Editing a nanobody against succinate dehydrogenase

The target is succinate dehydrogenase from Sulfitobacter, possibly just one domain of it.

Target sequence: MIRACLFTAIVALSACAEVQTAADKTGRKAATSAVTEVIAINFPQVPKPLIETFTGCIIDNAAAVEVRELAKASIVGVDDDTVAVVRNVMSRPATQTCLRDRALTSL

Starting nanobody, numbered sequentially along the chain rather than by an antibody scheme: QLQLVESGGGLVQAGGSMRLSCAASRNISNVIVGWHRQAPGKQRELVAKIILWFTDYADSVKGRFTISRDNTKNTVYLQMNSLKVEDTAVYYCAAQRFPEEDVYWGQGTQVTVSS

Modelled complex:
């Protein structure tokens, strides 16, 4: 829950940034669970050893609002809208570059 | 264990095309498969590699070579177009699941490009 910063004579802007950063970290952990589920069920062509790679790249390239939507899905349940968010983030050039680099690790 | 068998090599004129095949003894959808080549007196070098739909190529072959996979046949292909004499080498198929594991190598197939 985003709390409005109390207006005082001494307002610590870094304290507001720390609250937003902590909320973002919590959201990313919850979103990881939802994305892992979406990949495992809805993208069967992705081999099990690569699910963590796909999940990481998707979370790393999702906007903050998308991460919050995915985190909500980890609590209320994955649905078609959740799958659509994952598919949208996965299609991004930055996500595809992330996947290519992390999946092609050996020579 | 995984076995890799290359085929399709031979003699071709410069400017020509050739397709190499790498048949795997079991499913390879979850492993990185690649082609390396070694010219006489040179070190073995990566040519191309593939996992899922992701590919990477050596700069010297970009735009001329295409790696692809047919999972129903457990086979990876290297389509080589616009061949140059410099492409003359033994071409090896290789597969690796994780960076810490040993690489599985095929026996190699000779490609000779004549001018």

Nothing here is measured in a lab: every structure, and the score behind every outcome, is a computed prediction.

The first mutant makes three edits in the binder's CDR2: K49F, I50Q and T55F. K49 rests against target L104 and hydrogen bonds to the backbone of target S106, while I50 grazes target L104 and T55 grazes target R100 and L104. The mutant is inferior to the starting design by the score, and it has no reliable pose. Phenylalanine cannot replace lysine's hydrogen bond, which may matter, but the three effects cannot be separated.

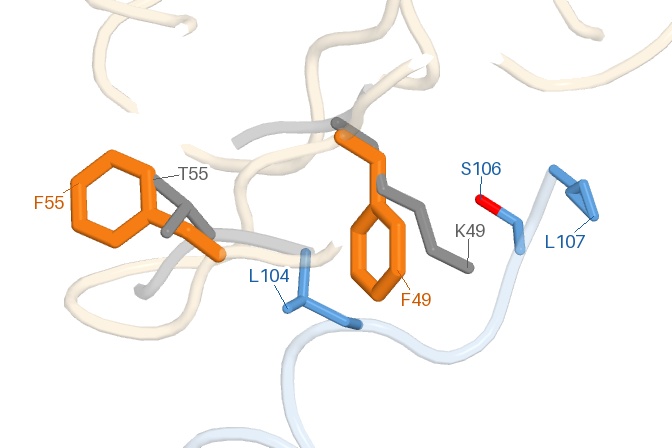
K49F and T55F are overlaid on the earlier pose near target L104, S106 and L107, with old side chains gray, new ones orange and target residues blue. Throughout, dashed lines are the polar contacts of just the one model drawn; the text counts only contacts that most of the models share.

K49T, L52Q and F54L are tried next on the starting design. Besides the hold of K49 on target L104 and S106, these involve binder L52, which touches target P47, L50 and F54, and binder F54, which touches target L99, R100 and L104. The modelled interface deteriorates, and the binder's placement becomes uncertain. Shortening the lysine and putting a polar amide against hydrophobic residues are both plausible causes.

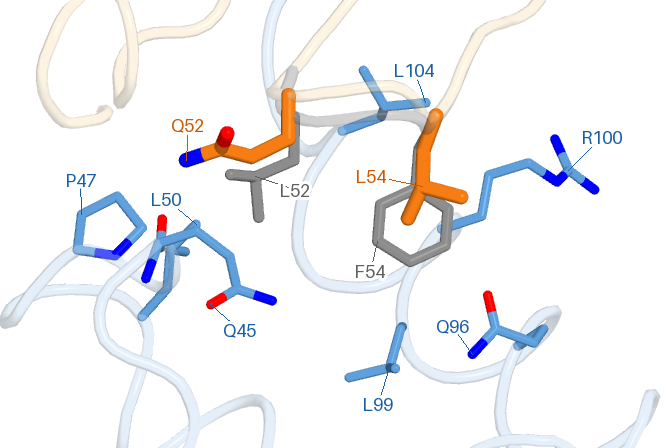
F54L and L52Q are overlaid on the earlier pose near target P47, L50, L99, R100 and L104.

Another mutant combines W53Y, F54L and D56E. Binder W53 leans on target F54, binder F54 meets target L99, R100 and L104, and binder D56 forms a salt bridge with target R100. The combination is predicted to be very harmful, and it yields no dependable contacts. Each edit looks conservative, but together they may reshape too much of one short loop.

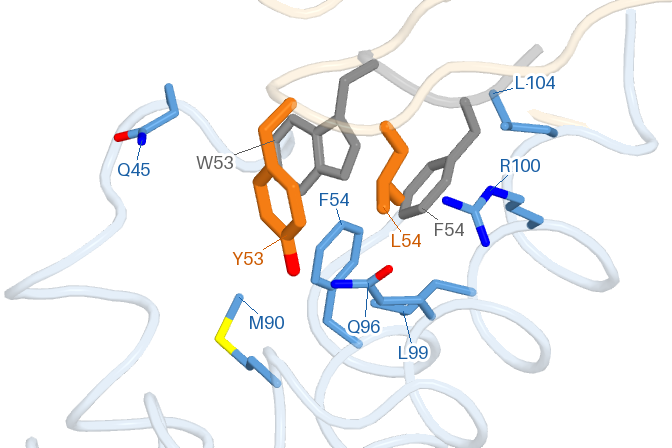
F54L and W53Y appear with target F54, M90, Q96, L99, R100 and L104.

K49L alone replaces the lysine that lies along target L104 and bonds to the backbone of target S106. This mutant is far inferior by the score and has no settled pose. Leucine retains hydrocarbon surface but lacks the terminal amine, so the hydrogen bond is probably important. That reading also fits the mutants with phenylalanine or threonine here.

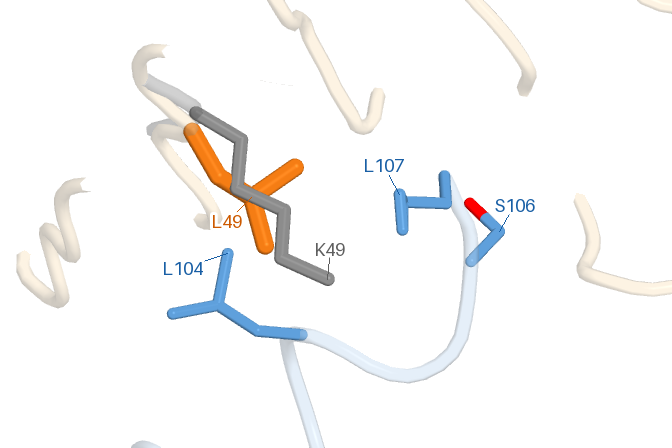
K49L is overlaid on the earlier pose beside target L104, S106 and L107.

F54L now comes by itself, removing the binder ring that contacts target L99, R100 and L104. The modelled interface improves greatly, and this mutant becomes the current lead. Leucine still meets target L99 and R100 but gives up L104. A smaller hydrophobic side chain may let CDR2 settle more comfortably against the target helix. The two earlier mutants containing F54L therefore probably suffer from their other edits.

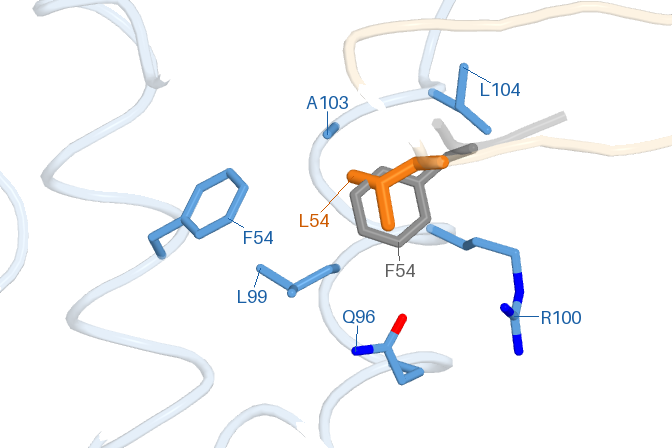
F54L is shown among target F54, Q96, L99, R100, A103 and L104.

N30D, D56S and F98V change one residue in each CDR. N30 sits against target P47, and F98 only brushes target S106. In the current lead, D56 just skims target L104 and no longer makes its salt bridge. The set is predicted to be helpful, and all three edits are carried forward. The new residues make the same contacts as the old, so the contacts neither explain the gain nor single out an edit.

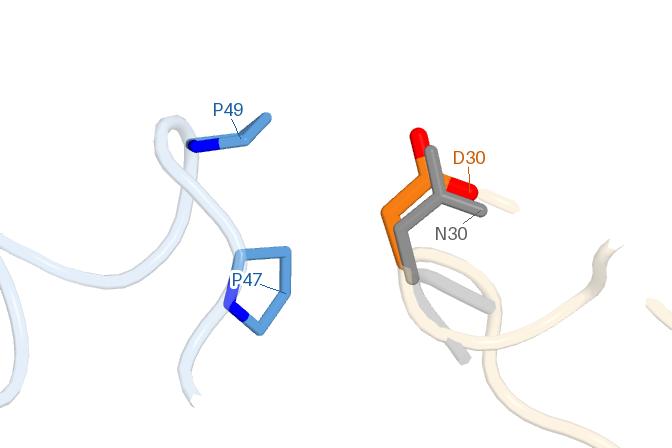
N30D is shown beside target P47 and P49.

I32L alters a CDR1 side chain that contacts target L104, S106 and L107. By the score, the result is far inferior to the current lead. Leucine keeps target S106 and L107 but loses L104, and binder Q96 loses both its packing and its backbone hydrogen bond with target S106. The two side chains are the same size, so isoleucine's branching pattern is likely what suits the target's C-terminal tail.

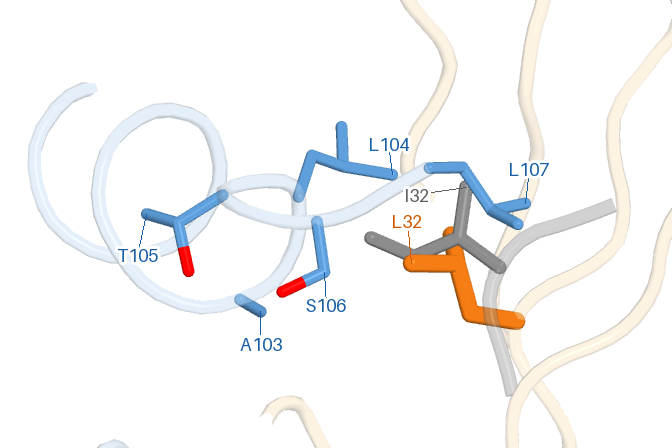
I32L is shown along target residues A103 to L107.

I51V trims one carbon from a CDR2 residue nestled against target L50, A103 and L104. The modelled interface deteriorates sharply. Valine reaches target A103 and L104 but not L50. Farther away, binder A94 loses target L107, and binder Q96 loses its backbone hydrogen bond to target S106. The shorter side chain may leave a gap that shifts how the whole binder sits.

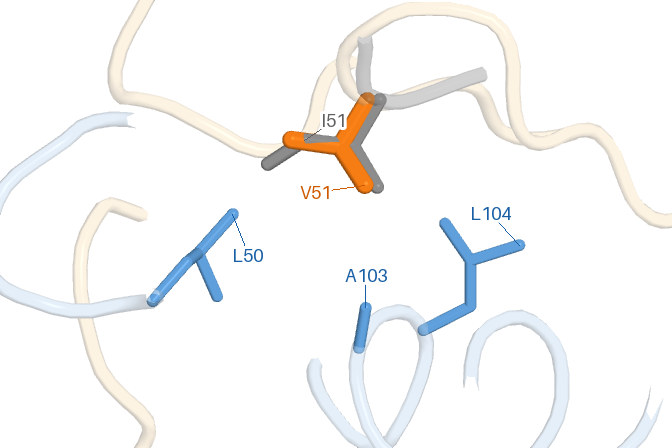
I51V appears with target L50, A103 and L104.

Next door, I50E puts a charge at a binder position that has only glancing contact with target L104. The edit is predicted to be very harmful. Glutamate touches the target just as lightly, but its surroundings rearrange. Binder K49, V98 and P99 gain contacts with target L107, L50 and P49, respectively, while K49 loses its hydrogen bond to target S106, I32 loses that same residue, and I51 loses target A103. Binder I50 probably supports the shape of CDR2.

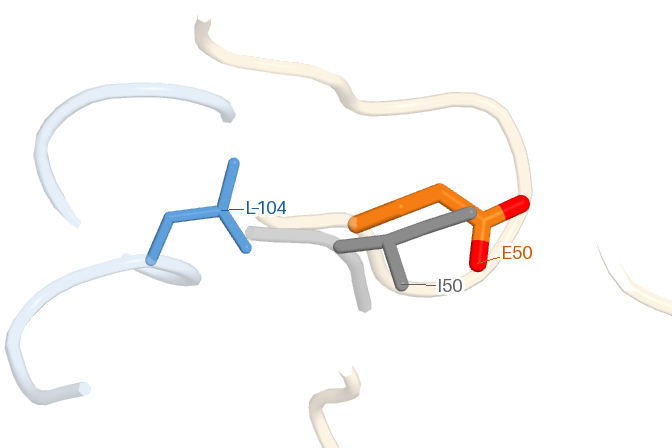
I50E is shown near target L104.

L52W enlarges the binder leucine that now lies against target V46, P47 and F54. The mutant proves far inferior by the score, with no trustworthy placement on the target. Tryptophan is also hydrophobic, but its rigid double ring may be too bulky for this patch.

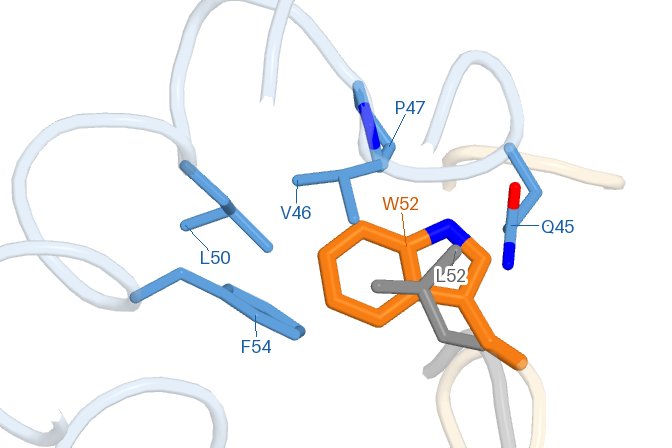
L52W is shown with target Q45, V46, P47, L50 and F54.

T55S, A94Q and R97M come together. T55 makes a backbone hydrogen bond to target R100, while in CDR3, A94 touches target L107 and R97 grazes target S106. The modelled interface deteriorates badly. S55 keeps the bond, Q94 still meets target L107, and M97 has no lasting contact. Binder K49 gains target L107 and binder S56 gains target R100, but binder H36 loses target L107, and both the backbone bond of binder Q96 and the packing of binder P99 with target S106 disappear. Crowding of the tail by glutamine is one possible cause, though it is not tested alone.

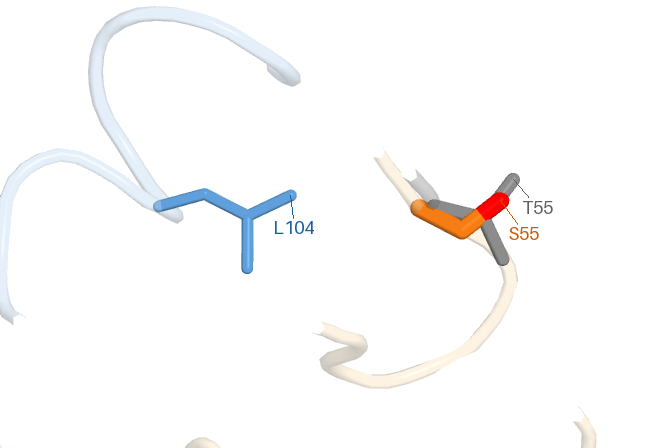
T55S is shown near target L104.

P99G replaces a CDR3 proline that rests on target S106. This mutant is superior by the score and takes over as the current lead. Glycine makes no steady contact, but binder V98 now reaches target L50, and binder Q96 trades its backbone hydrogen bond to target S106 for another hydrogen bond to that residue. Binder I32 loses target S106, and I51 loses target L50. Releasing proline's constraint on the backbone may let its CDR3 neighbors find better positions.

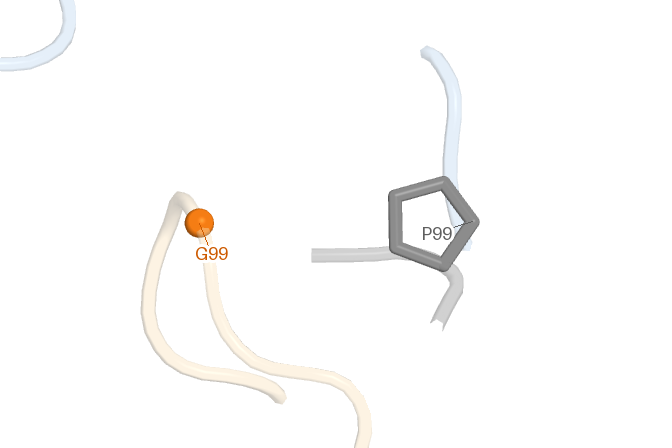
P99G is shown with the old binder overlaid on the new pose and no target residue near enough to draw.

The next mutant carries G34A, L52F and T55A. G34 in CDR1 scarcely reaches target L107, L52 contacts target V46, P47 and F54, and T55 has its backbone bond to target R100. Together the edits are predicted to be harmful. A34 now presses on target L107 and F52 adds target Q45 and L50, but A55 lacks the hydrogen bond and binder I51 loses target A103. The added bulk may displace CDR2, so broader contact need not mean a better fit.

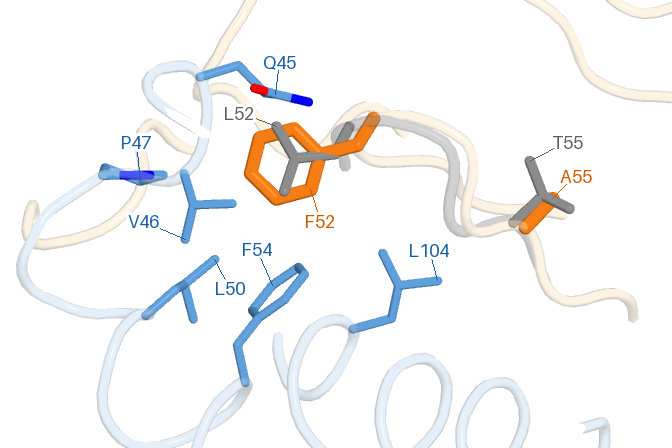
L52F and T55A appear with target Q45, V46, P47, L50, F54 and L104.

W53G removes a binder side chain that lies against target F54 and M90 and hydrogen bonds to target Q96. The modelled interface deteriorates severely. Glycine holds no steady contact, and binder Q96 loses target L107, although binder I51 regains target L50. Tryptophan likely serves as an anchor, offering a broad hydrophobic face and a hydrogen bond donor in one residue.

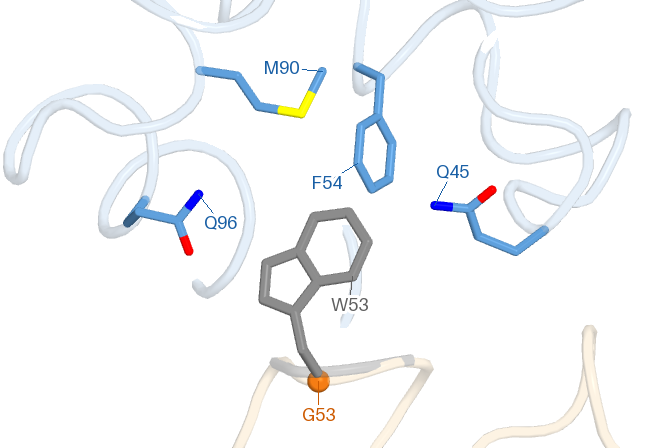
W53G is shown with target Q45, F54, M90 and Q96.

T55H changes the CDR2 threonine that has a backbone hydrogen bond to target R100. The edit is predicted to be harmless but brings no clear gain, so the current lead keeps threonine. Histidine preserves the bond, as serine does, which suggests that this contact tolerates quite different side chains.

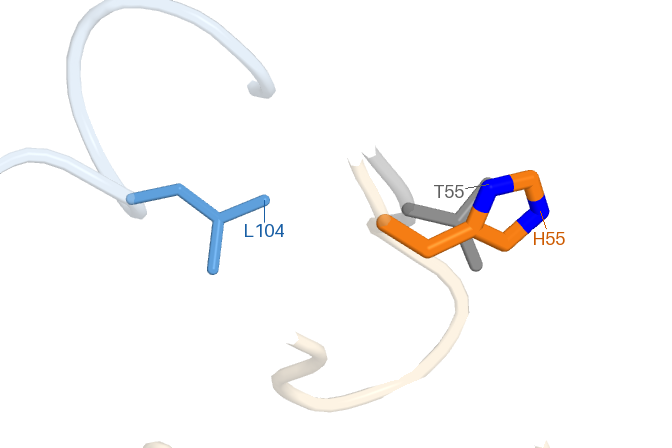
T55H is shown near target L104.

S29A is then paired with W53G. S29 in CDR1 lightly brushes target P47, whereas W53 engages target F54, M90 and Q96. The pair is far inferior by the score. A29 makes the same faint contact, and G53 again has no stable partner. Since W53G does comparable damage alone, the missing tryptophan is the likely cause.

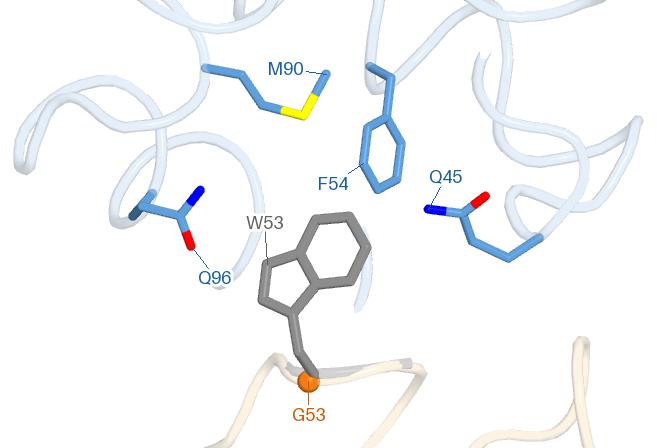
W53G, from the mutant that also has S29A, appears with target Q45, F54, M90 and Q96.

V31Y and Q96I edit CDR1 and CDR3. V31 has no persistent target contact, while binder Q96 hydrogen bonds to target S106 and touches target L107. The modelled interface improves, and both edits enter the current lead. Y31 also lacks a steady contact, and I96 fits against target S106 and L107. Hydrophobic packing on the tail may outweigh the lost hydrogen bond, though an indirect contribution from tyrosine cannot be excluded.

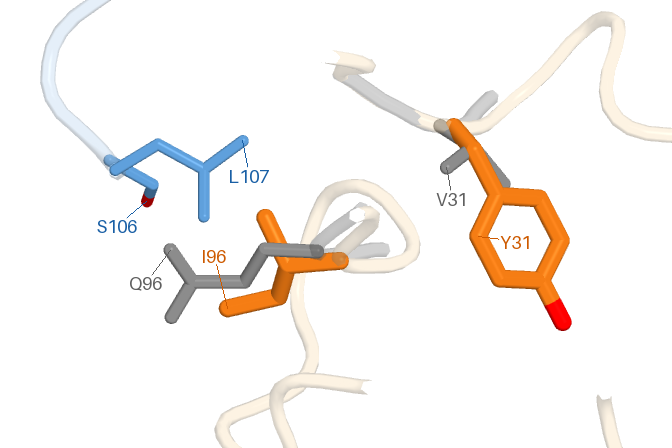
Q96I and V31Y are shown with target S106 and L107.

I51K, L52T and I96V alter three hydrophobic binder residues. I51 contacts target L104, L52 covers target Q45, V46, P47 and F54, and I96 meets target S106 and L107. This set is predicted to be very harmful, and no reliable pose emerges. Adding a charge beside a target leucine while shrinking two packing side chains probably undermines the hydrophobic contact, but each edit's share is unknown.

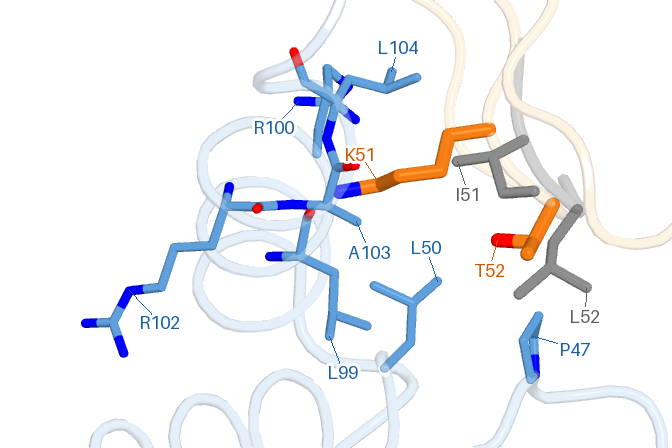
L52T and I51K are overlaid on the earlier pose near target P47, L50, L99, R100, A103 and L104.

The best design overall carries N30D, V31Y, F54L, D56S, Q96I, F98V and P99G. It is far superior to the start by the score, and its interface is predicted with confidence.

Final sequence: QLQLVESGGGLVQAGGSMRLSCAASRNISDYIVGWHRQAPGKQRELVAKIILWLTSYADSVKGRFTISRDNTKNTVYLQMNSLKVEDTAVYYCAAIRVGEEDVYWGQGTQVTVSS

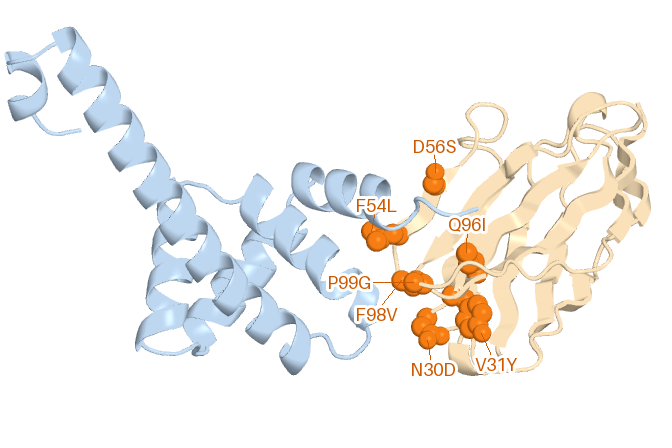
The whole final complex has the target in pale blue, the binder in pale orange and the side chains that differ from the start as orange spheres.

The predictions favor a mostly hydrophobic, closely sized surface against this target, secured by a few hydrogen bonds. CDR2 carries much of it. Binder position 49 is best left as lysine, which bonds to the backbone of target L104 and S106. Isoleucine suits position 51 against target L104, and leucine suits 52 against target Q45, V46, P47 and F54. Tryptophan at 53 engages target F54, M90 and Q96, and leucine is strongly preferred to phenylalanine at 54, beside target L99. Position 55 accepts threonine or histidine, both keeping the backbone bond to target R100.

The target's tail, L104 to L107, is held by binder I32, H36, A94, I96 and V103, with isoleucine clearly preferred to leucine at 32. Binder D30 meets target P47, and binder V98 meets target P49 and L50, apparently helped by a flexible glycine at 99. The preferences at 30, 94, 96 and 98 are less certain because they come from combined edits.

The predictions argue against replacing the binder's K49, stripping W53, shortening I51, putting tryptophan at 52 or placing glutamate at 50, even though that position hardly contacts the target. They favor matching the size and branching of each hydrophobic side chain to its site, since a single carbon moved or removed can greatly weaken the modelled interface.